# A minibinder against the kinase ThiD

An exposed strand offers backbone hydrogen bonds, nonpolar side chains offer a surface to bury, and charged groups demand compensation when their water is displaced. This site on hydroxymethylpyrimidine phosphate kinase ThiD, from Bacillales, presented all of these close together to an 85-residue minibinder. Every structure here was computed, and every change in binding is a prediction, not a measurement.

Target sequence: MSLKKVLTIAGSDTSGGAGIQADLKTFQELGVYGMTALTTVVTMDPKNHWHHEVFPQPVELVEKQLETILSVGIDAMKTGMLGTVEIIELSARKIDEHKLDRVVIDCNGM

Starting binder: MKRKKRIYLLKDFFDEEEWEAFREFEKIISKKSFDLYGYINSVITSAAAVAMLGTPEEGEENMKKFKKELKELIEEIKKFLKENS

Structure prediction before any mutation:
């Protein structure tokens, strides 16, 4: 059996509890090869009630990540936090251009 | 048989009653632990993506198993909501 490749387009949860961190842990547990396109970095301020702050990546950097991953090929994908309108539009364009057809969109999560 | 949908939203995996229960549960846990909220969403959406892998027949079978597990989770959520109402 060939190893299946699954993409997550999501943010980095610095605490390790969500985002690409949780996605990769889940992919690893389910025996698939996980790949990440990082959209944002999320930090939590322990001195301010665990306040979350979101730092989007430049859309060009997200595009370079997607170009790397899609050149290898993927079998399925999911999204988490996309961050900005430009990253949302880029993600939609790549899904369309590469005719990706096993896609889960997370409207609520990271 | 081929799937009619190529792109799923998280809510597409629940019937209306299940989605309402899940949404109410997430409202509660997001106030208590945002990390747990994010974790649950990540696990469910990642597991759903994995369930679509393989041949159309394998993907359909795996999706049925995923949905069965999701229904079991919803039953536990309903118990939690009842005990905390």
């Amino acid at each position: 059996m060939s190893l299946k490749k699954v993409l997550t387009i999501a943010g980095s949860d610095t605490s390790g509890g969500a985002g690409i961190q949780a996605d990769l842990k889940t992919f690893q547990e389910l025996g698939v090869y996980g790949m990440t396109a990082l959209t944002t970095v999320v930090t939590m301020d322990p001195k301010n009630h665990w306040h979350h702050e979101v730092f989007p990546q430049p859309v060009e950097l997200v595009e370079k990540q997607l170009e790397t991953i899609l050149s290898v090929g993927i079998d399925a994908m999911k999204t988490g936090m996309l961050g900005t309108v430009e990253i949302i539009e880029l993600s939609a364009r790549k899904i369309d251009e590469h005719k990706l057809d096993r896609v889960v969109i997370d409207c609520n999560g990271m | 048989m081929k799937r009619k949908k190529r792109i799923y939203l998280l809510k597409d995996f629940f019937d209306e009653e299940e989605w309402e229960a899940f949404r109410e549960f997430e409202k509660i846990i997001s106030k208590k632990s945002f990390d747990l909220y994010g974790y649950i969403n990540s696990v469910i959406t990642s597991a759903a993506a994995v369930a679509m892998l393989g041949t159309p027949e394998e993907g359909e079978e795996n999706m049925k198993k995923f949905k069965k597990e999701l229904k079991e989770l919803i039953e536990e959520i309903k118990k939690f909501l009842k005990e905390n109402s």

In the starting model, the binder's strand paired with the target's at Val103 and Ile105. Its second helix ran from the target's His52 past Asp23, Lys78 and Asp106 to a nonpolar patch around Phe27. Each design was made from the running best and compared with it. Swapped residues are always the binder's.

## The second helix and the loop after it

With Phe34 to Tyr and Leu53 to Tyr, the binder was predicted to grip the target worse. Tyr34 kept its contact with the target's His52 and added Met110. In the loop, Leu53 had nestled among the target's Lys4, Val6, Asp75 and Ala76, whereas Tyr53 reached only Lys4. A flat ring may fit there less well than a branched chain, though the swaps were not separated. Neither was kept.

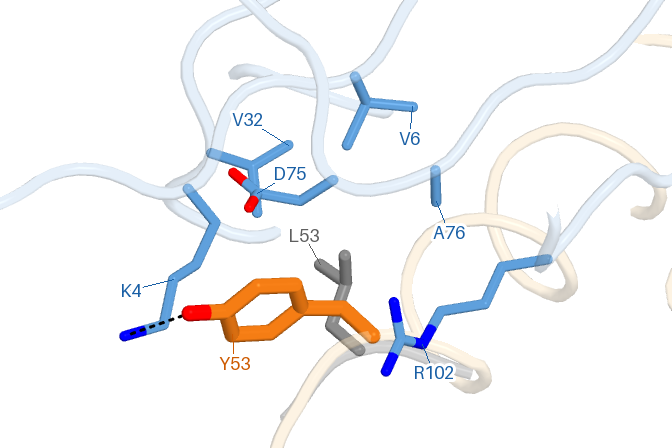
Leu53 to Tyr near the target's Lys4, Val6, Asp75 and Ala76, with the old side chain gray, the new one orange and target residues blue. Here and below, any dashes link polar atoms that lie close in one sampled model; the discussion ignores those that don't recur across predictions.

Predicted binding by the variant with Ser42 to Asp and Thr45 to Ser surpassed that of the running best. Ser42 had only grazed the target, but Asp42 hydrogen-bonded to the backbone of the target's Gly19 and Met110. Ser45 retained the threonine's hydrogen bond to the target's Lys78 and added one to Asp106, while giving up contact with Val104. Together these bonds may have outweighed the cost of placing a carboxylate near the target's acidic Asp23 and Asp106. Both swaps were carried forward.

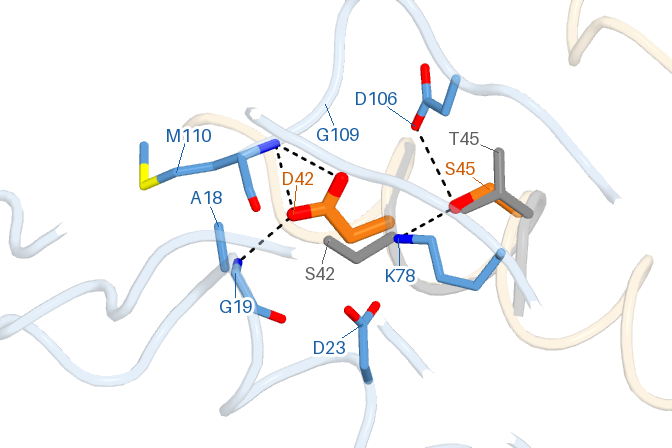
Ser42 to Asp and Thr45 to Ser among the target's Gly19, Asp23, Lys78, Asp106 and Met110.

Asp35 to Gln left the binder's modelled hold tighter. By then Asp35 only brushed the target's Gly17, while the longer, neutral glutamine hydrogen-bonded to the target's His52. The binder's Arg6 also gained bonds to the target backbone at Ile95 and Leu100, so the benefit may not have been purely local. Gln35 joined the running best.

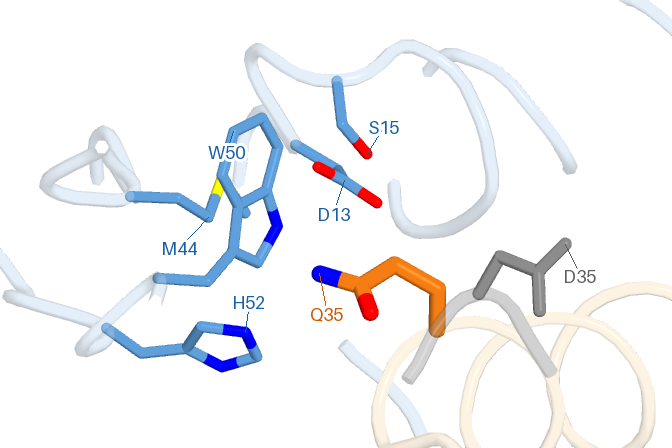
Asp35 to Gln near the target's Asp13, Trp50 and His52, with the old binder laid onto the new pose.

In silico, the affinity of the variant with Ser46 to Pro and Ala47 to Val declined steeply. Ser46 had hydrogen-bonded to the target's Asp23 while resting against Thr26 and Phe27. Proline still touched the latter pair but had no hydroxyl for the bond, and it tends to distort helices. Val47, like the alanine, stayed at the margin. The change at position 46 was the likelier cause, and both swaps were dropped.

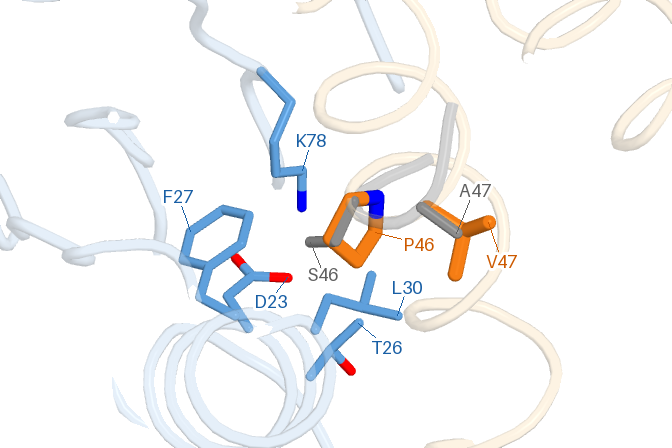
Ser46 to Pro and Ala47 to Val beside the target's Asp23, Thr26, Phe27 and Leu30.

With Ser45 to Met and Leu53 to Asp, the binder was expected to grip far worse. Methionine spread over more of the target but forfeited the serine's hydrogen bonds to Lys78 and Asp106. Asp53 formed a salt bridge with the target's Lys4, yet lost Ala76 and lay against the acidic Asp75. Each swap plausibly mismatched its surroundings, one putting a greasy chain against charges and the other a charge where leucine had fitted. The running best stood.

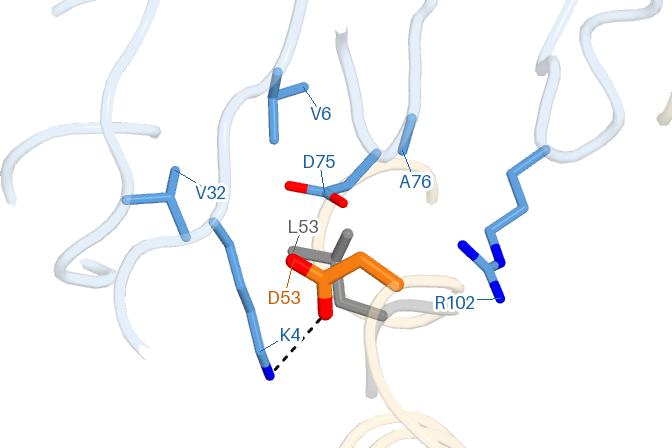
Leu53 to Asp near the target's Lys4, Asp75 and Ala76.

Computed binding by the variant with Gly38 to Gln and Met52 to Leu exceeded that of the running best. Gln38 supplied a side chain that lay against the target's Met110, and glutamine generally suits a helix better than glycine. Leu52 preserved the backbone hydrogen bond to the target's Arg102 but no longer touched Val103. Elsewhere, the binder's Asn41 bonded to the target's Asp106, and Gln35 lost its bond to His52, which was apparently dispensable. Both swaps were kept, and the credit could not be divided.

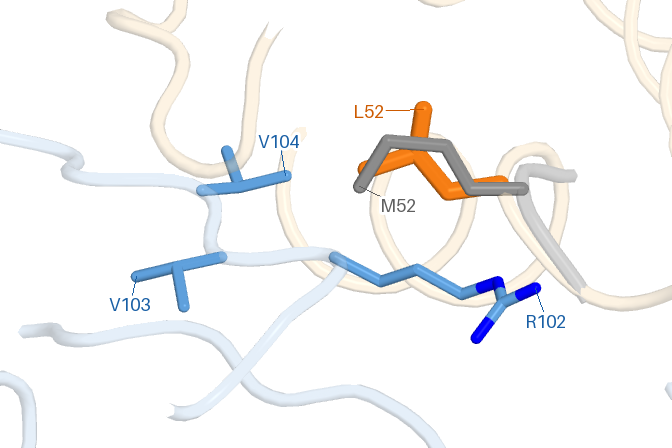
Met52 to Leu beside the target's Arg102, Val103 and Val104.

## The loops flanking the binder's strand

Arg3 to Tyr left the predicted hold about as it was, and was not adopted. Arg3 had formed a salt bridge with the target's Asp101 while lying against the like-charged Arg102. Tyrosine made no lasting contact, so the attraction and repulsion may have roughly cancelled, or both may have been weak.

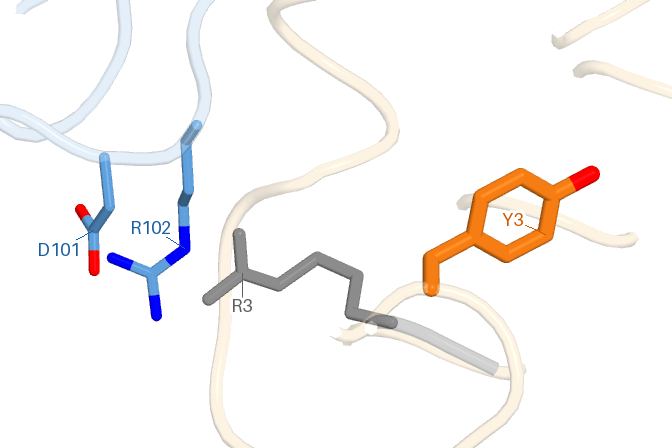
Arg3 to Tyr near the target's Asp101 and Arg102.

In silico, affinity fell sharply with Arg3 to Lys and Phe13 to His. Neither new residue stayed in contact with the target. Since losing the Arg3 contacts had just proved harmless, suspicion fell on position 13, where phenylalanine had covered the target's nonpolar Val104 and the smaller, more polar histidine did not. The pair was discarded.

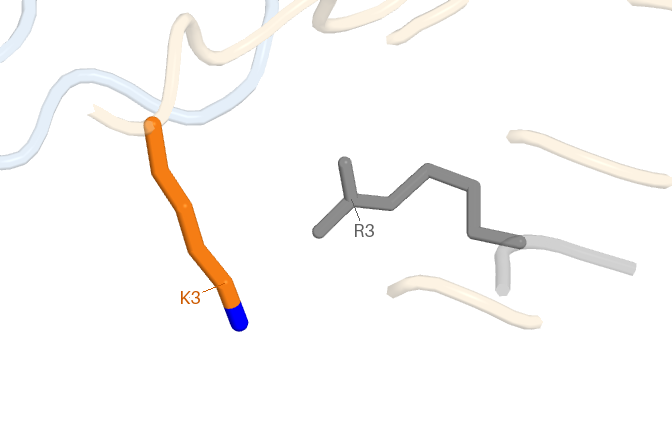
Arg3 to Lys, with the old binder laid onto the new pose and no target residue close enough to be drawn.

## The helices and the N-terminal loop

With Glu26 to Asp and Ala47 to Gly, the binder was predicted to grip much worse, and neither swap was kept. Before and after, position 26 only skimmed the target's Asn108, and position 47 its Thr26 and Leu30. The binder's Asn41 lost its bond to the target's Asp106, but other bonds appeared, so the contacts did not explain the drop. Both new residues are poorer helix formers, which may have mattered.

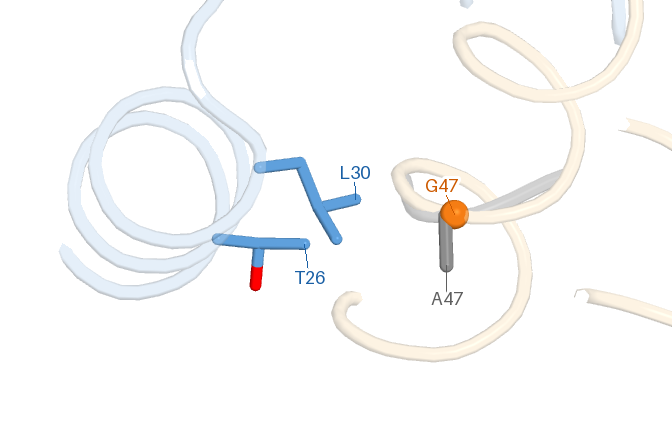
Ala47 to Gly near the target's Thr26 and Leu30.

Modelled binding by the Arg3 to Asp variant resembled that of the running best. The salt bridge to the target's Asp101 vanished, and aspartate found no steady partner. Tolerance of even a reversed charge suggested that this position contributed little. Arg3 stayed.

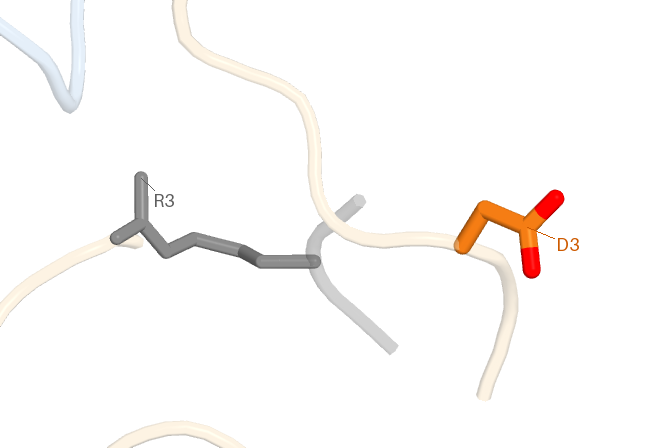
Arg3 to Asp, with the old binder laid onto the new pose and no target residue near enough to be drawn.

## The helix face opposite Asp23 and Lys78

Ser46 to Gly with Leu52 to Phe left the computed hold far looser. Glycine gave up the hydrogen bond to the target's Asp23 and most of the contact with Thr26 and Phe27. Phe52 kept the backbone bond to the target's Arg102 and added contact with Val104. The visible losses pointed toward position 46, although the bulkier ring could not be cleared. Both swaps were dropped.

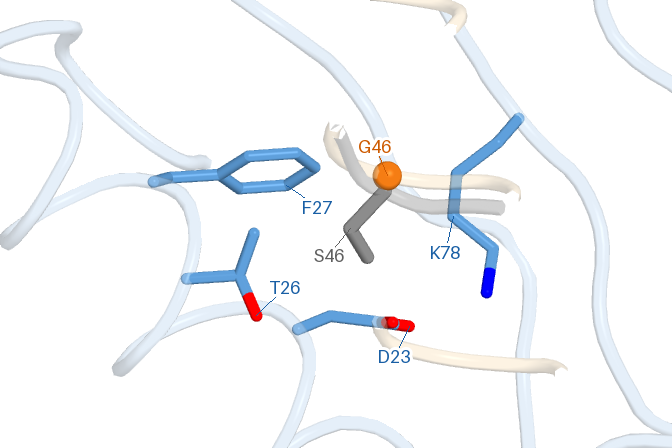
Ser46 to Gly near the target's Asp23, Thr26, Phe27 and Lys78.

In silico, the affinity of the Ser46 to His variant fell far below that of the running best, and it was set aside. The model could not place this binder reliably, so its contacts were unknown. As a lone swap, it did show that position 46 mattered in the predictions. Taken with proline and glycine, it suggested a need for a small side chain able to donate a hydrogen bond to the target's Asp23.

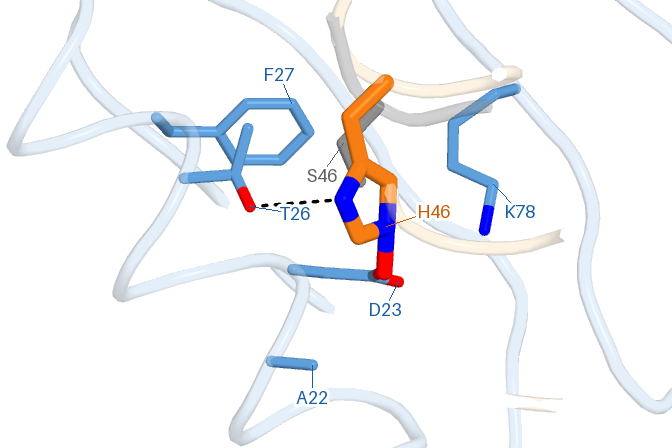
Ser46 to His near the target's Ala22, Asp23, Thr26, Phe27 and Lys78.

With Ser45 to Ala and Ala48 to Asn, the binder was expected to grip far worse. Ala45 still touched the target's Lys78 and Asp106 but, like methionine earlier, could not hydrogen-bond to them. Asn48 pressed a polar amide against the target's nonpolar Val104, which alanine had hardly reached. Either mismatch could have been responsible, and neither swap was retained.

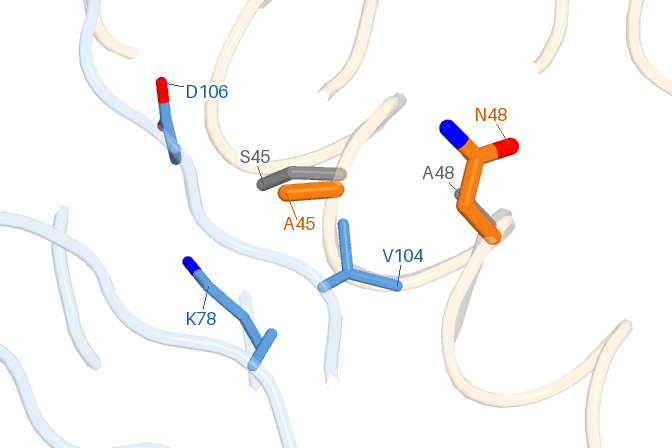
Ser45 to Ala and Ala48 to Asn beside the target's Lys78, Val104 and Asp106.

## The strand's approach and the ends of the second helix

Predicted binding by the variant with Arg6 to Gln and Leu53 to Tyr trailed that of the running best by a wide margin. Arg6 had reached the backbone of the target's Ile95 and Leu100, and the shorter glutamine lost those hydrogen bonds. Strand pairing also frayed, at the target's Arg102 and between the binder's Leu10 and the target's Ile105. Tyr53 again lacked the leucine's contact with the target's Ala76. Both swaps may have contributed, and both were dropped.

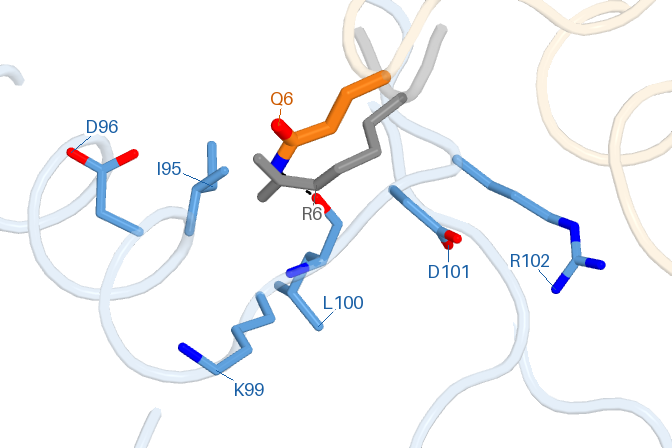
Arg6 to Gln near the target's Ile95, Lys99, Leu100, Asp101 and Arg102.

Phe34 to Leu with Tyr39 to His left the modelled hold tighter. Leu34 maintained contact with the target's His52, so an aromatic ring seemed unnecessary there. His39 rested against the target's Gly17, as tyrosine had, and also hydrogen-bonded to its backbone. That bond offered a plausible explanation, though neither swap was tried alone. Both entered the running best.

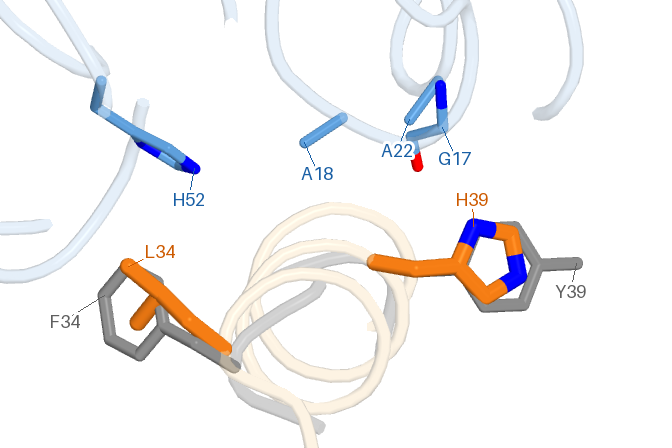
Tyr39 to His and Phe34 to Leu near the target's Gly17, Ala18 and His52.

In silico, affinity declined steeply with Arg6 to Met and Ala47 to Tyr. Methionine is long but has no side-chain hydrogen-bond donor, and it lost the same bonds to the target's Ile95, Leu100 and Arg102 as glutamine had. Tyr47 gained contact with the target's Leu30. The repeated loss implicated Arg6, although every replacement of Ala47 had also come in a design predicted to be much weaker. The running best was unchanged.

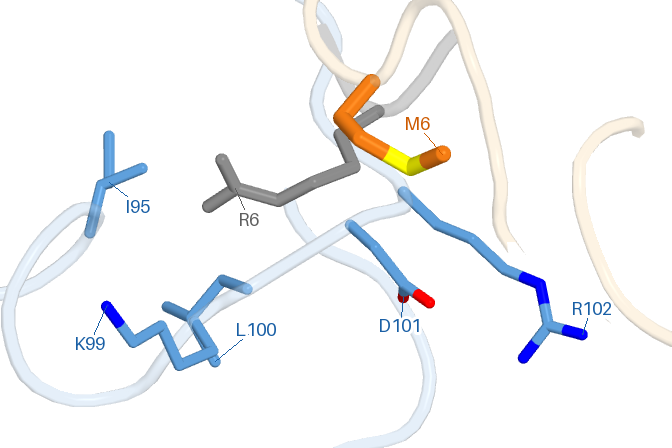
Arg6 to Met near the target's Ile95, Lys99, Leu100, Asp101 and Arg102.

## The strand and the rim near Asn108

With Ile7 to Val and Phe22 to Tyr, the binder was predicted to grip about the same. Valine, also branched and well suited to strands, kept the contact with the target's Val103. Phe22 had lacked a steady partner, and tyrosine only grazed the target's Asn108. Neither swap was adopted.

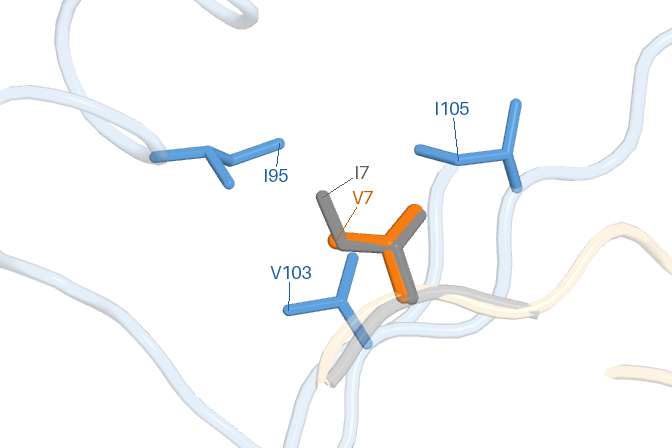
Ile7 to Val near the target's Ile95, Val103 and Ile105.

Computed binding by the variant with Tyr37 to Phe and Glu75 to Lys resembled that of the running best. Either ring at position 37 only brushed the target's Asn108, and position 75, on the third helix, had no lasting contact with either charge. The binder's Gln35 gained hydrogen bonds to the target's Ser15 and Trp50 without evident benefit. These swaps were not kept either.

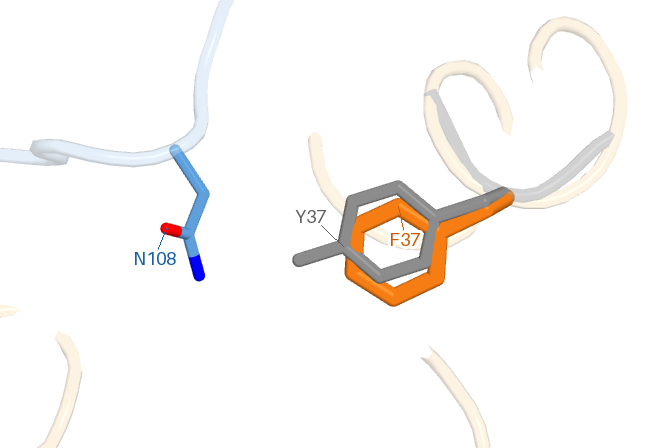
Tyr37 to Phe near the target's Asn108.

Ile7 to Val with Arg23 to Met left the predicted hold essentially as it was. Val7 touched the target's Ile105 as well as Val103, while Met23 skimmed Asn108 where arginine had made no steady contact. Position 7 again appeared to accept either branched side chain, and the running best stood.

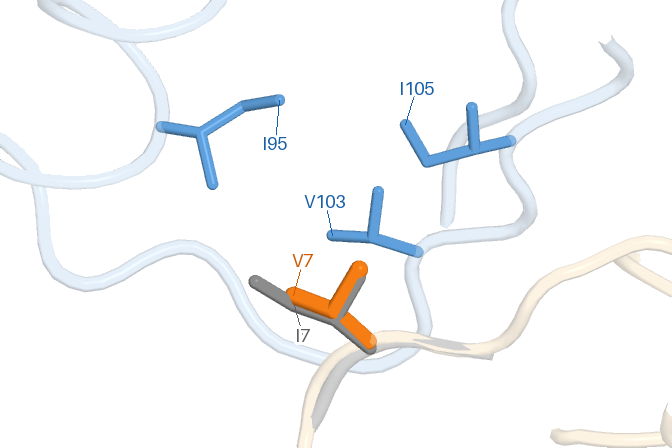
Ile7 to Val beside the target's Val103 and Ile105.

## The whole interface

The best design overall combined Phe34 to Leu, Asp35 to Gln, Gly38 to Gln, Tyr39 to His, Ser42 to Asp, Thr45 to Ser and Met52 to Leu. It was predicted to bind far better than the starting binder, and its interface was modelled with confidence.

Best design: MKRKKRIYLLKDFFDEEEWEAFREFEKIISKKSLQLYQHINDVISSAAAVALLGTPEEGEENMKKFKKELKELIEEIKKFLKENS

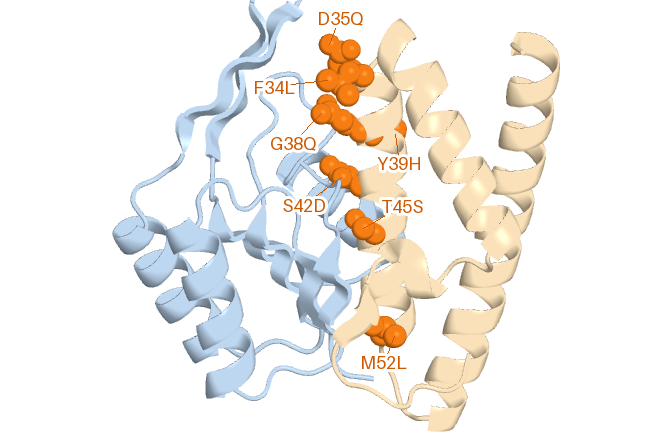
The whole complex, with the target pale blue, the binder pale orange and side chains that differ from the start as orange spheres.

The predictions favored a binder that paired its strand with the target's Val103 and Ile105 and presented small hydrogen-bonding side chains along its second helix. Ser46 facing the target's Asp23 had the most direct support, followed by Ser45 facing Lys78 and Asp106. Asp42 and His39 bonded to the target's backbone around Gly17 and Gly19, and each arrived in a favored pair of swaps. Neutral Gln35 was preferred to aspartate, while Gln38 added contact with the target's Met110.

Around this polar center, the favored designs kept the long hydrogen-bond donor Arg6 for the target backbone at Ile95 and Leu100. They also kept nonpolar side chains: Phe13 on the target's Val104, Val50 against its Phe27, Leu30 and Val32, and Leu53 beside its Val6 and Ala76. Position 3 was permissive, as were the swaps tried at 7, 22, 23, 37 and 75.

On these predictions, the changes to avoid were removing the hydroxyl or adding bulk at 45 or 46, replacing Arg6, and introducing polar groups against the target's Val104. Tyrosine or aspartate at 53 and replacements of Ala47 were also disfavored. Apart from Ser46 to His, these warnings rested on paired swaps, so the blame for any single residue remained an inference.